The target is a DUF5615 domain-containing protein from Chloroflexota: MAAVTTRLYIALYTDADVNGKLASQIRKHGYDAVSAYEVGNAGFDDGQQIEYAIQQERAILTHNAQDFEPLYEKYWNEGREHWGIIISDQMPIGEMLRRLLRLLDSVDSGEMRNGLRHLGEFK

The starting binder is a nanobody, numbered sequentially along its chain: QVQLQESGGGLVQPGGSLRLSCAASGFEFEYYIMSWVRQAPGEGREWVSSITLTGIVTYYADSVKGRFTIARDNVKNTLYLLMDSLKSDDTAVYYCARSHTVRGPFESWGQGTQVTVSS

Here is the predicted structure of the unmutated complex.
Amino acid sequence: MAAVTTRLYIALYTDADVNGKLASQIRKHGYDAVSAYEVGNAGFDDGQQIEYAIQQERAILTHNAQDFEPLYEKYWNEGREHWGIIISDQMPIGEMLRRLLRLLDSVDSGEMRNGLRHLGEFK
Amino acid sequence: QVQLQESGGGLVQPGGSLRLSCAASGFEFEYYIMSWVRQAPGEGREWVSSITLTGIVTYYADSVKGRFTIARDNVKNTLYLLMDSLKSDDTAVYYCARSHTVRGPFESWGQGTQVTVSS
């Protein structure tokens, strides 16, 4: 029987529509992040992206509210848990990084679990 | 400062309708899941309905499904609850609340608006 470990800090997975350099910049600041590009998932559709994030116990960051809000509904209706969905408007990578670092510093994995958040909250 | 202010409650007969509003200010309304939660006299708070950030997805408690409609206007920063086919069991104070998940936990609350359904 595998040990159950609750991750205290958010581990992040950035969707293919997110700037591919963001994950490595987050890692330089000491947080756990990977991008769809780094793991060979750039061709995945949105359903495949969130399934991968769930398997890896990662919150997913995306620019695509229109597709991910219905996916949030699907998982809620099915009683399936996920590690959270973070929606972001398009913005320069430096500003996106600053906001993500604020989110990662202030929101733990438990608070993010099954959540739907917007990065704009972290100005 | 976060402010949520409910209105539109009142006294109505069974089978009647009401439209509740919640005016939001002091935060970026469109970044949050918004919910209606109600509290009957002497009872705990009961989740009624939620709506996602853009309004694409809505959720309802079984007790209100088919009778209540939640909506939001992100330009006017206002949340709505259209209540049809009201029953005495719907008598409660109705609160507007914000969260990052459906059904909470809720981070902020309004003052509430009283809905009374009398037979």

All structures and outcomes here are computed predictions, and none has been tested by experiment.

The first mutant combines p.Tyr31Asn in CDR1, p.Gly55Ala in CDR2 and p.Val102Ile in CDR3. In the starting binder, Tyr31 lies against target His118, Gly120 and Glu121, and Gly55 grazes target Glu69. Val102 rests on target Tyr72 and Trp76, with a hydrogen bond from its backbone to Tyr72. The combination is predicted to be very harmful. No reliable binding pose emerges, so the contacts cannot show which substitution is responsible.

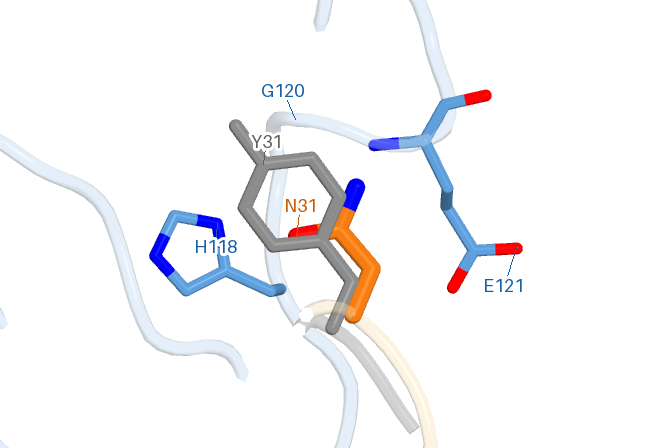
The p.Tyr31Asn site, with the old side chain in gray, the new one in orange, and target His118, Gly120 and Glu121 in blue. Throughout, dashed lines are the polar contacts of just the one model drawn; only those that persist from model to model count as bonds in the text.

The substitution p.His100Met changes a CDR3 residue whose backbone pairs with that of target Leu116. The histidine also lies along target Arg117 and hydrogen-bonds to it and to Glu121. Methionine is predicted to be very harmful, leaving the binder without a dependable placement. Its flexible, nonpolar side chain probably cannot stand in for a flat ring that makes hydrogen bonds.

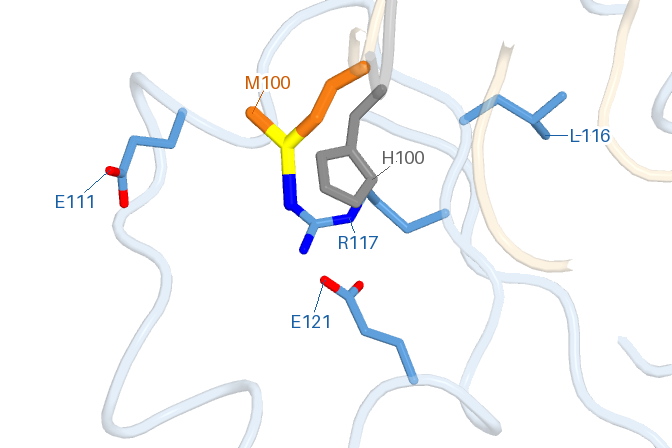
The p.His100Met site with target Glu111, Leu116, Arg117 and Glu121.

In CDR1, p.Tyr32Asn replaces a tyrosine that hydrogen-bonds to target Glu121. Compared with the starting design, this is predicted to be harmful. Asn32 only brushes Glu121, probably because it is too short to make the same bond. Some contact between binder Thr52 and Thr54 and target Glu69 is also lost.

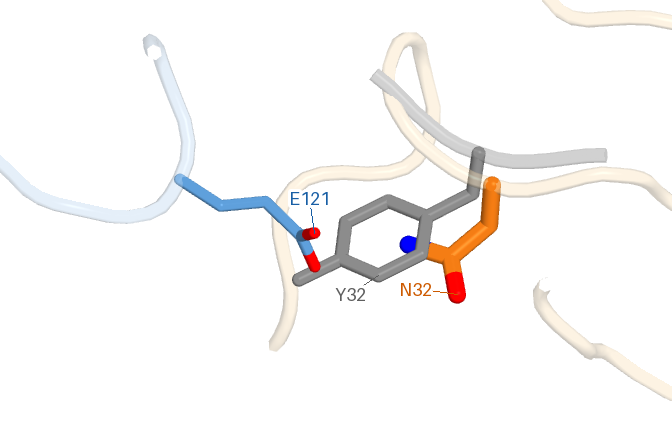
The substitution p.Tyr32Asn beside target Glu121.

The next mutant carries p.Thr101Tyr in CDR3, where threonine makes only light contact with target Tyr72, Arg113, Asn114 and Gly115. The change is predicted to be helpful, and this mutant becomes the best design so far. Tyr101 lies across target Asn114 and Gly115 and hydrogen-bonds to the backbone of Glu111, while binder Glu28 gains packing against target Lys123. The long aromatic side chain appears to cover a target loop that threonine hardly reaches.

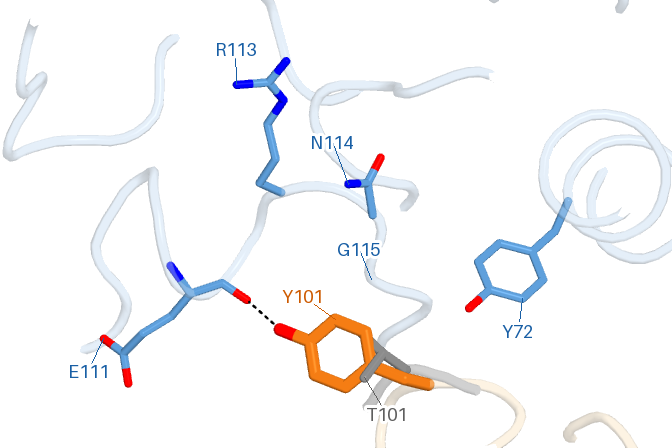
The p.Thr101Tyr site with target Tyr72, Glu111, Arg113, Asn114 and Gly115.

In CDR2, p.Thr52Asn alters a residue that sits against target Glu69 and Leu116 and hydrogen-bonds to the glutamate. The prediction is that this is very harmful, and no trustworthy pose remains. Asparagine can also donate hydrogen bonds, so the position may depend on threonine's compact shape and the exact placement of its hydroxyl.

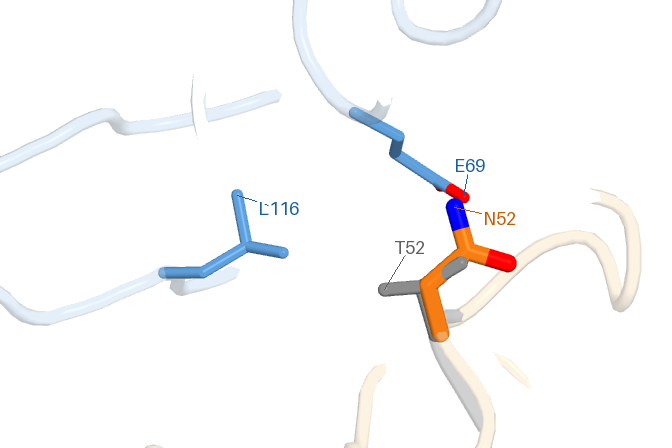
The p.Thr52Asn mutant laid onto the earlier design's pose, with target Glu69 and Leu116.

Another mutant brings together p.Glu28Asn and p.Ile33Gln in CDR1 with p.His100Ala. Binder Glu28 forms a salt bridge with target Lys123, Ile33 touches target Tyr72 and Leu116, and His100 bonds to target Leu116, Arg117 and Glu121. Together the substitutions are predicted to be very harmful. The complex cannot be modelled with confidence. A charge, a hydrophobic side chain and a polar ring disappear at once, and any of these losses could matter.

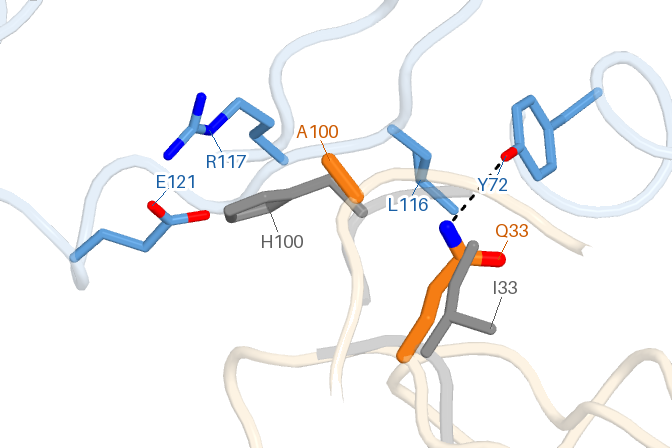
The substitutions p.His100Ala and p.Ile33Gln near target Tyr72, Leu116, Arg117 and Glu121.

With p.Arg103Ile, CDR3 exchanges an arginine that only skims target Trp76 in the best design so far. Isoleucine is predicted to be helpful and is carried forward alongside Tyr101. It settles against Trp76, although the backbone of binder Val102 loses its hydrogen bond to target Tyr72. A compact hydrophobic group plausibly suits this indole ring better than a long, mobile, charged one.

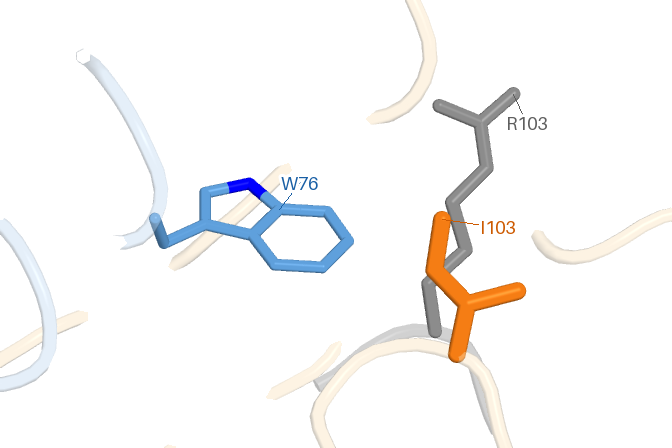
The substitution p.Arg103Ile beside target Trp76.

The substitutions p.Tyr32Lys, p.Leu53Asp and p.His100Tyr span all three CDRs. At this stage binder Tyr32 is in faint contact with target Glu121, Leu53 leans on target Leu116 and His118, and His100 retains its bonds to target Leu116, Arg117 and Glu121. This set is predicted to be very harmful and yields no convincing pose. Placing a charged aspartate against hydrophobic Leu116 is one possible cause, but its effect is not isolated.

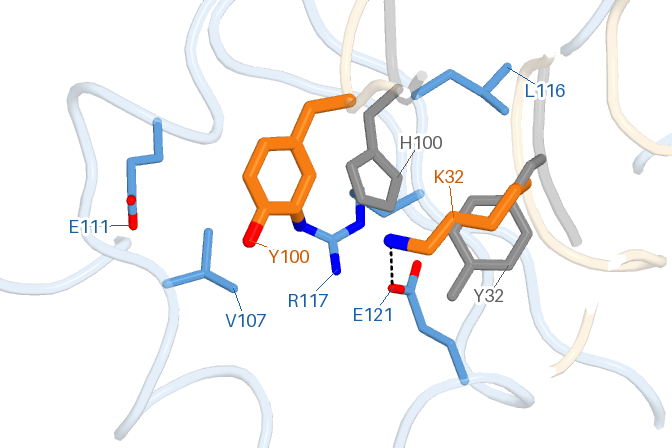
The p.His100Tyr and p.Tyr32Lys sites with target Val107, Glu111, Leu116, Arg117 and Glu121.

Next, p.Tyr101Val replaces the binder tyrosine that covers target Asn114 and Gly115 and bonds to the backbone of Glu111. Valine is predicted to be harmful. Like the similarly shaped threonine, it makes only glancing contact with the target loop, which supports the idea that reach matters here. Binder Ile33 and Thr52 also lose some packing, though Val102 regains its bond to target Tyr72.

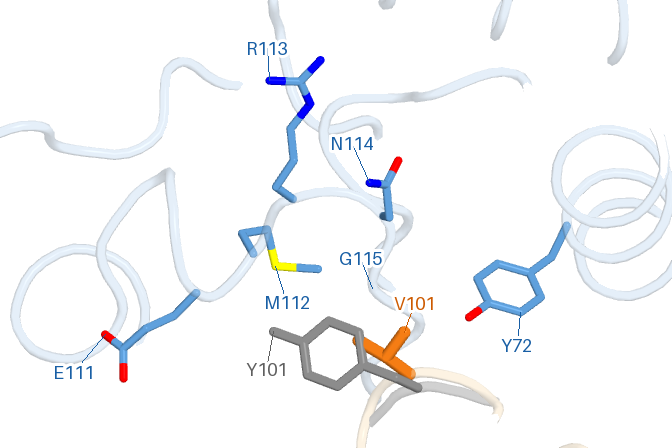
The p.Tyr101Val site with target Tyr72 and the stretch from Glu111 to Gly115.

A further mutant has p.Glu28Asp, p.His100Tyr and p.Tyr101Ser. Beforehand, Glu28 pairs with target Lys123, His100 engages target Leu116, Arg117 and Glu121, and Tyr101 meets target Glu111, Asn114 and Gly115. The net effect is predicted to be harmful. Asp28 keeps the salt bridge and Tyr100 reproduces the histidine's contacts, but Ser101 loses the Glu111 bond and scarcely reaches the loop. That points to position 101 as the likely cost, without clearing the other substitutions.

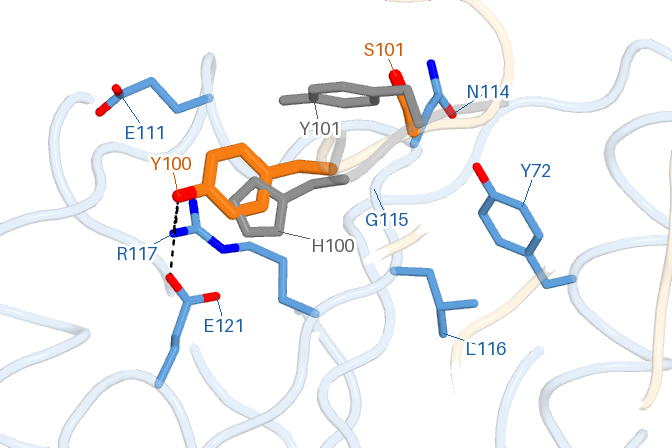
The substitutions p.His100Tyr and p.Tyr101Ser among target residues including Glu111, Asn114, Gly115, Leu116, Arg117 and Glu121.

The single substitution p.Tyr31Gln changes the CDR1 ring that rests on target His118, Gly120 and Glu121. It is predicted to be very harmful. Gln31 still touches His118 and Gly120 and now hydrogen-bonds to the backbone of Glu121, while binder Ile56 loses its packing against target Pro70. These modest shifts do not explain so large an effect.

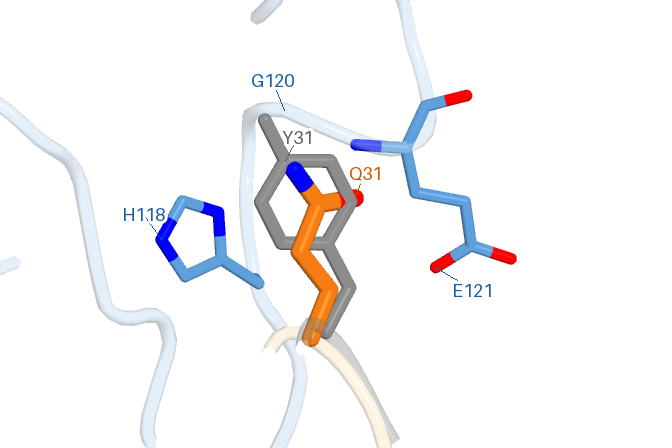
The p.Tyr31Gln site with target His118, Gly120 and Glu121.

In CDR2, p.Tyr59Phe removes the hydroxyl from a ring lying against Glu73 and Trp76 on a helical part of the target. Predicted to be helpful, this substitution joins Tyr101 and Ile103 in the best design so far. Phe59 keeps those contacts and adds target Tyr72. Binder Val57 also reaches target Pro70, and the Val102 backbone bonds to Tyr72 again. The less polar ring may fit more closely into this aromatic patch.

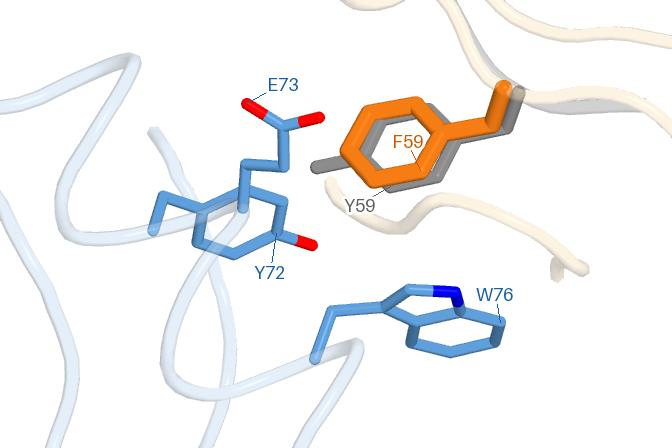
The substitution p.Tyr59Phe beside target Tyr72, Glu73 and Trp76.

The next combination is p.Leu53His, p.His100Gln and p.Tyr101Gln. Binder Leu53 contacts target Leu116 and His118, His100 bonds to target Leu116, Arg117 and Glu121, and Tyr101 spans target Glu111, Asn114 and Gly115. These changes are predicted to be very harmful. His53 holds on to Leu116 alone, and Gln100 keeps the backbone pairing but loses the hydrogen bonds to Arg117 and Glu121. Gln101 stays on the loop, bonding to the backbone of target Arg113 instead of Glu111, and binder Ile33 loses its packing against target Tyr72. Several losses probably add up.

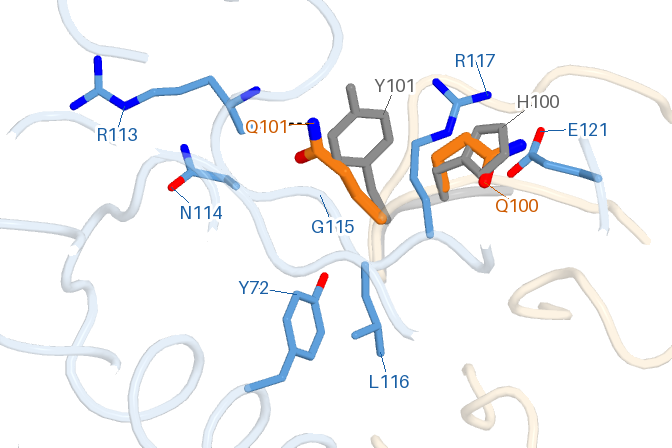
The p.Tyr101Gln and p.His100Gln sites with target Tyr72, Arg113 through Arg117, and Glu121.

Another mutant joins p.Glu30Lys and p.Tyr31Thr in CDR1 to p.Ser99Thr in CDR3. Binder Glu30 and Ser99 have no consistent contact with the target, whereas Tyr31 lies on target His118, Gly120 and Glu121. The trio is predicted to be helpful, and all three are carried forward. Lys30 forms a salt bridge with target Asp89, Thr31 touches the same residues as tyrosine, and Thr99 stays out of the interface. Binder His100 loses its bond to Glu121. The new charge pair is a plausible source of the gain, although no mutant tests it alone.

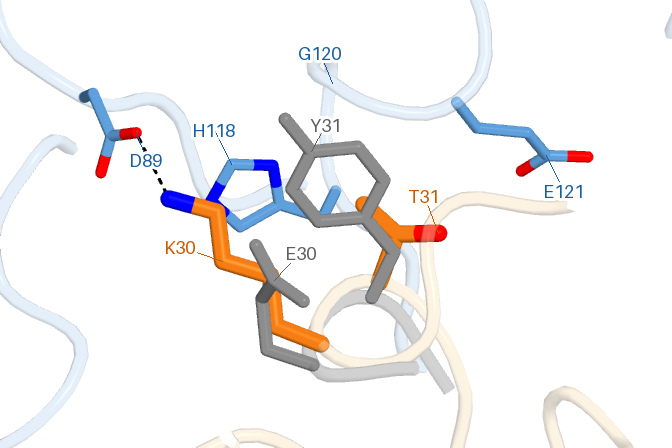
The substitutions p.Tyr31Thr and p.Glu30Lys with target Asp89, His118, Gly120 and Glu121.

From that design, p.Thr31Ser trims a methyl group from the residue facing target His118, Gly120 and Glu121. This is predicted to be harmless but no real improvement, so threonine stays. Ser31 touches His118 and Gly120 and gains a hydrogen bond to His118, while binder Tyr32 takes up packing against Glu121. The small gains and losses seem to cancel.

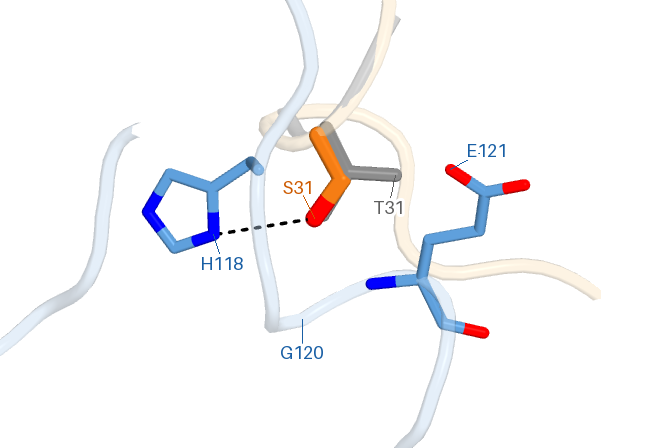
The p.Thr31Ser site with target His118, Gly120 and Glu121.

The substitution p.Thr52Tyr puts an aromatic ring where the binder's threonine hydrogen-bonds to target Glu69 and nestles against it and Leu116. Tyrosine is predicted to be very harmful, with no well-defined pose for the complex. Since asparagine fares similarly, the likely explanation is a tight space that accepts a small hydroxyl-bearing residue but little more.

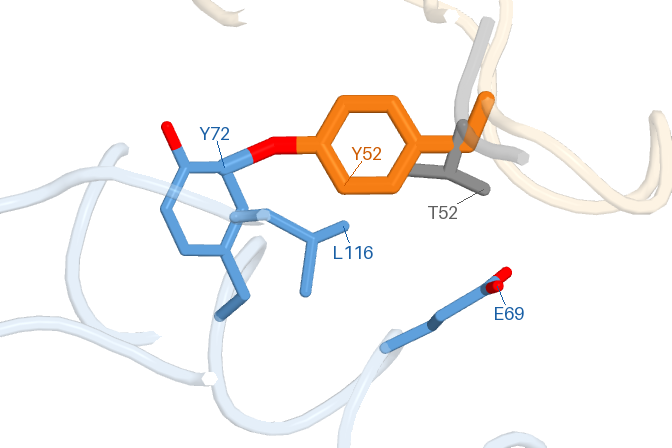
The substitution p.Thr52Tyr near target Glu69, Tyr72 and Leu116.

Nearby in CDR2, p.Thr54Val swaps a hydroxyl for a methyl group. Thr54 lies against target Glu69 and hydrogen-bonds to it through both backbone and side chain. The swap is predicted to be harmful. Val54 preserves the packing and the backbone bond but cannot make the side-chain bond, and new contacts from binder Leu53 and Ile56 do not compensate. Because valine and threonine are so alike in shape, the hydroxyl's bond to the carboxylate is probably what matters.

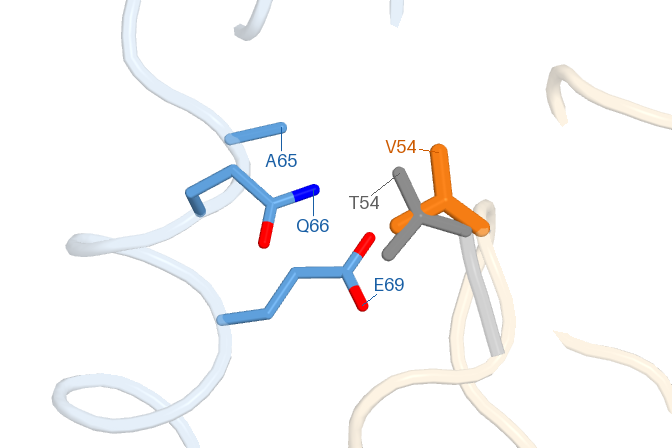
The p.Thr54Val site with target Ala65, Gln66 and Glu69.

The best design overall carries p.Glu30Lys, p.Tyr31Thr, p.Tyr59Phe, p.Ser99Thr, p.Thr101Tyr and p.Arg103Ile. It is predicted to be far better than the starting binder, and its interface is modelled with confidence.

Its sequence is: QVQLQESGGGLVQPGGSLRLSCAASGFEFKTYIMSWVRQAPGEGREWVSSITLTGIVTFYADSVKGRFTIARDNVKNTLYLLMDSLKSDDTAVYYCARTHYVIGPFESWGQGTQVTVSS

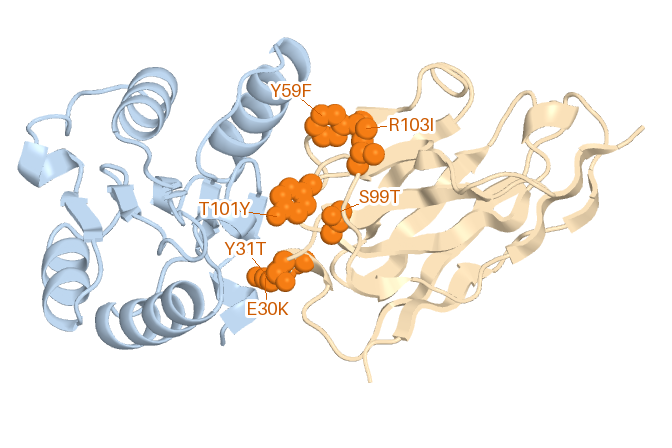
The whole final complex, with the target in pale blue, the binder in pale orange, and side chains that differ from the start as orange spheres.

Against this target, the predictions favor a binder that combines closely fitted polar contacts with hydrophobic packing. Threonines at binder positions 52 and 54 supply hydroxyls to target Glu69. Position 100 pairs with the backbone of target Leu116 and favors histidine, which also bonds to target Arg117; tyrosine can make the same contacts but is never tested alone. Position 101 favors a tyrosine long enough to cover target Asn114 and Gly115 and reach the backbone of Glu111. Target Tyr72 and Trp76 suit nonpolar partners, here binder Phe59, Val102 and Ile103, while binder Ile33 and Leu53 cover target Leu116.

In CDR1, the favored design sets Glu28 against target Lys123 and Lys30 against target Asp89, though neither charge pair is tested in isolation. In that setting, threonine and serine serve about equally at binder position 31. The predictions argue against enlarging binder Thr52, removing the hydroxyl at 54, placing methionine at 100, shortening the side chain at 101, or using glutamine at 31 or asparagine at 32. Polar replacements for binder Ile33 and Leu53 also look risky, although that evidence comes only from mutants with several substitutions.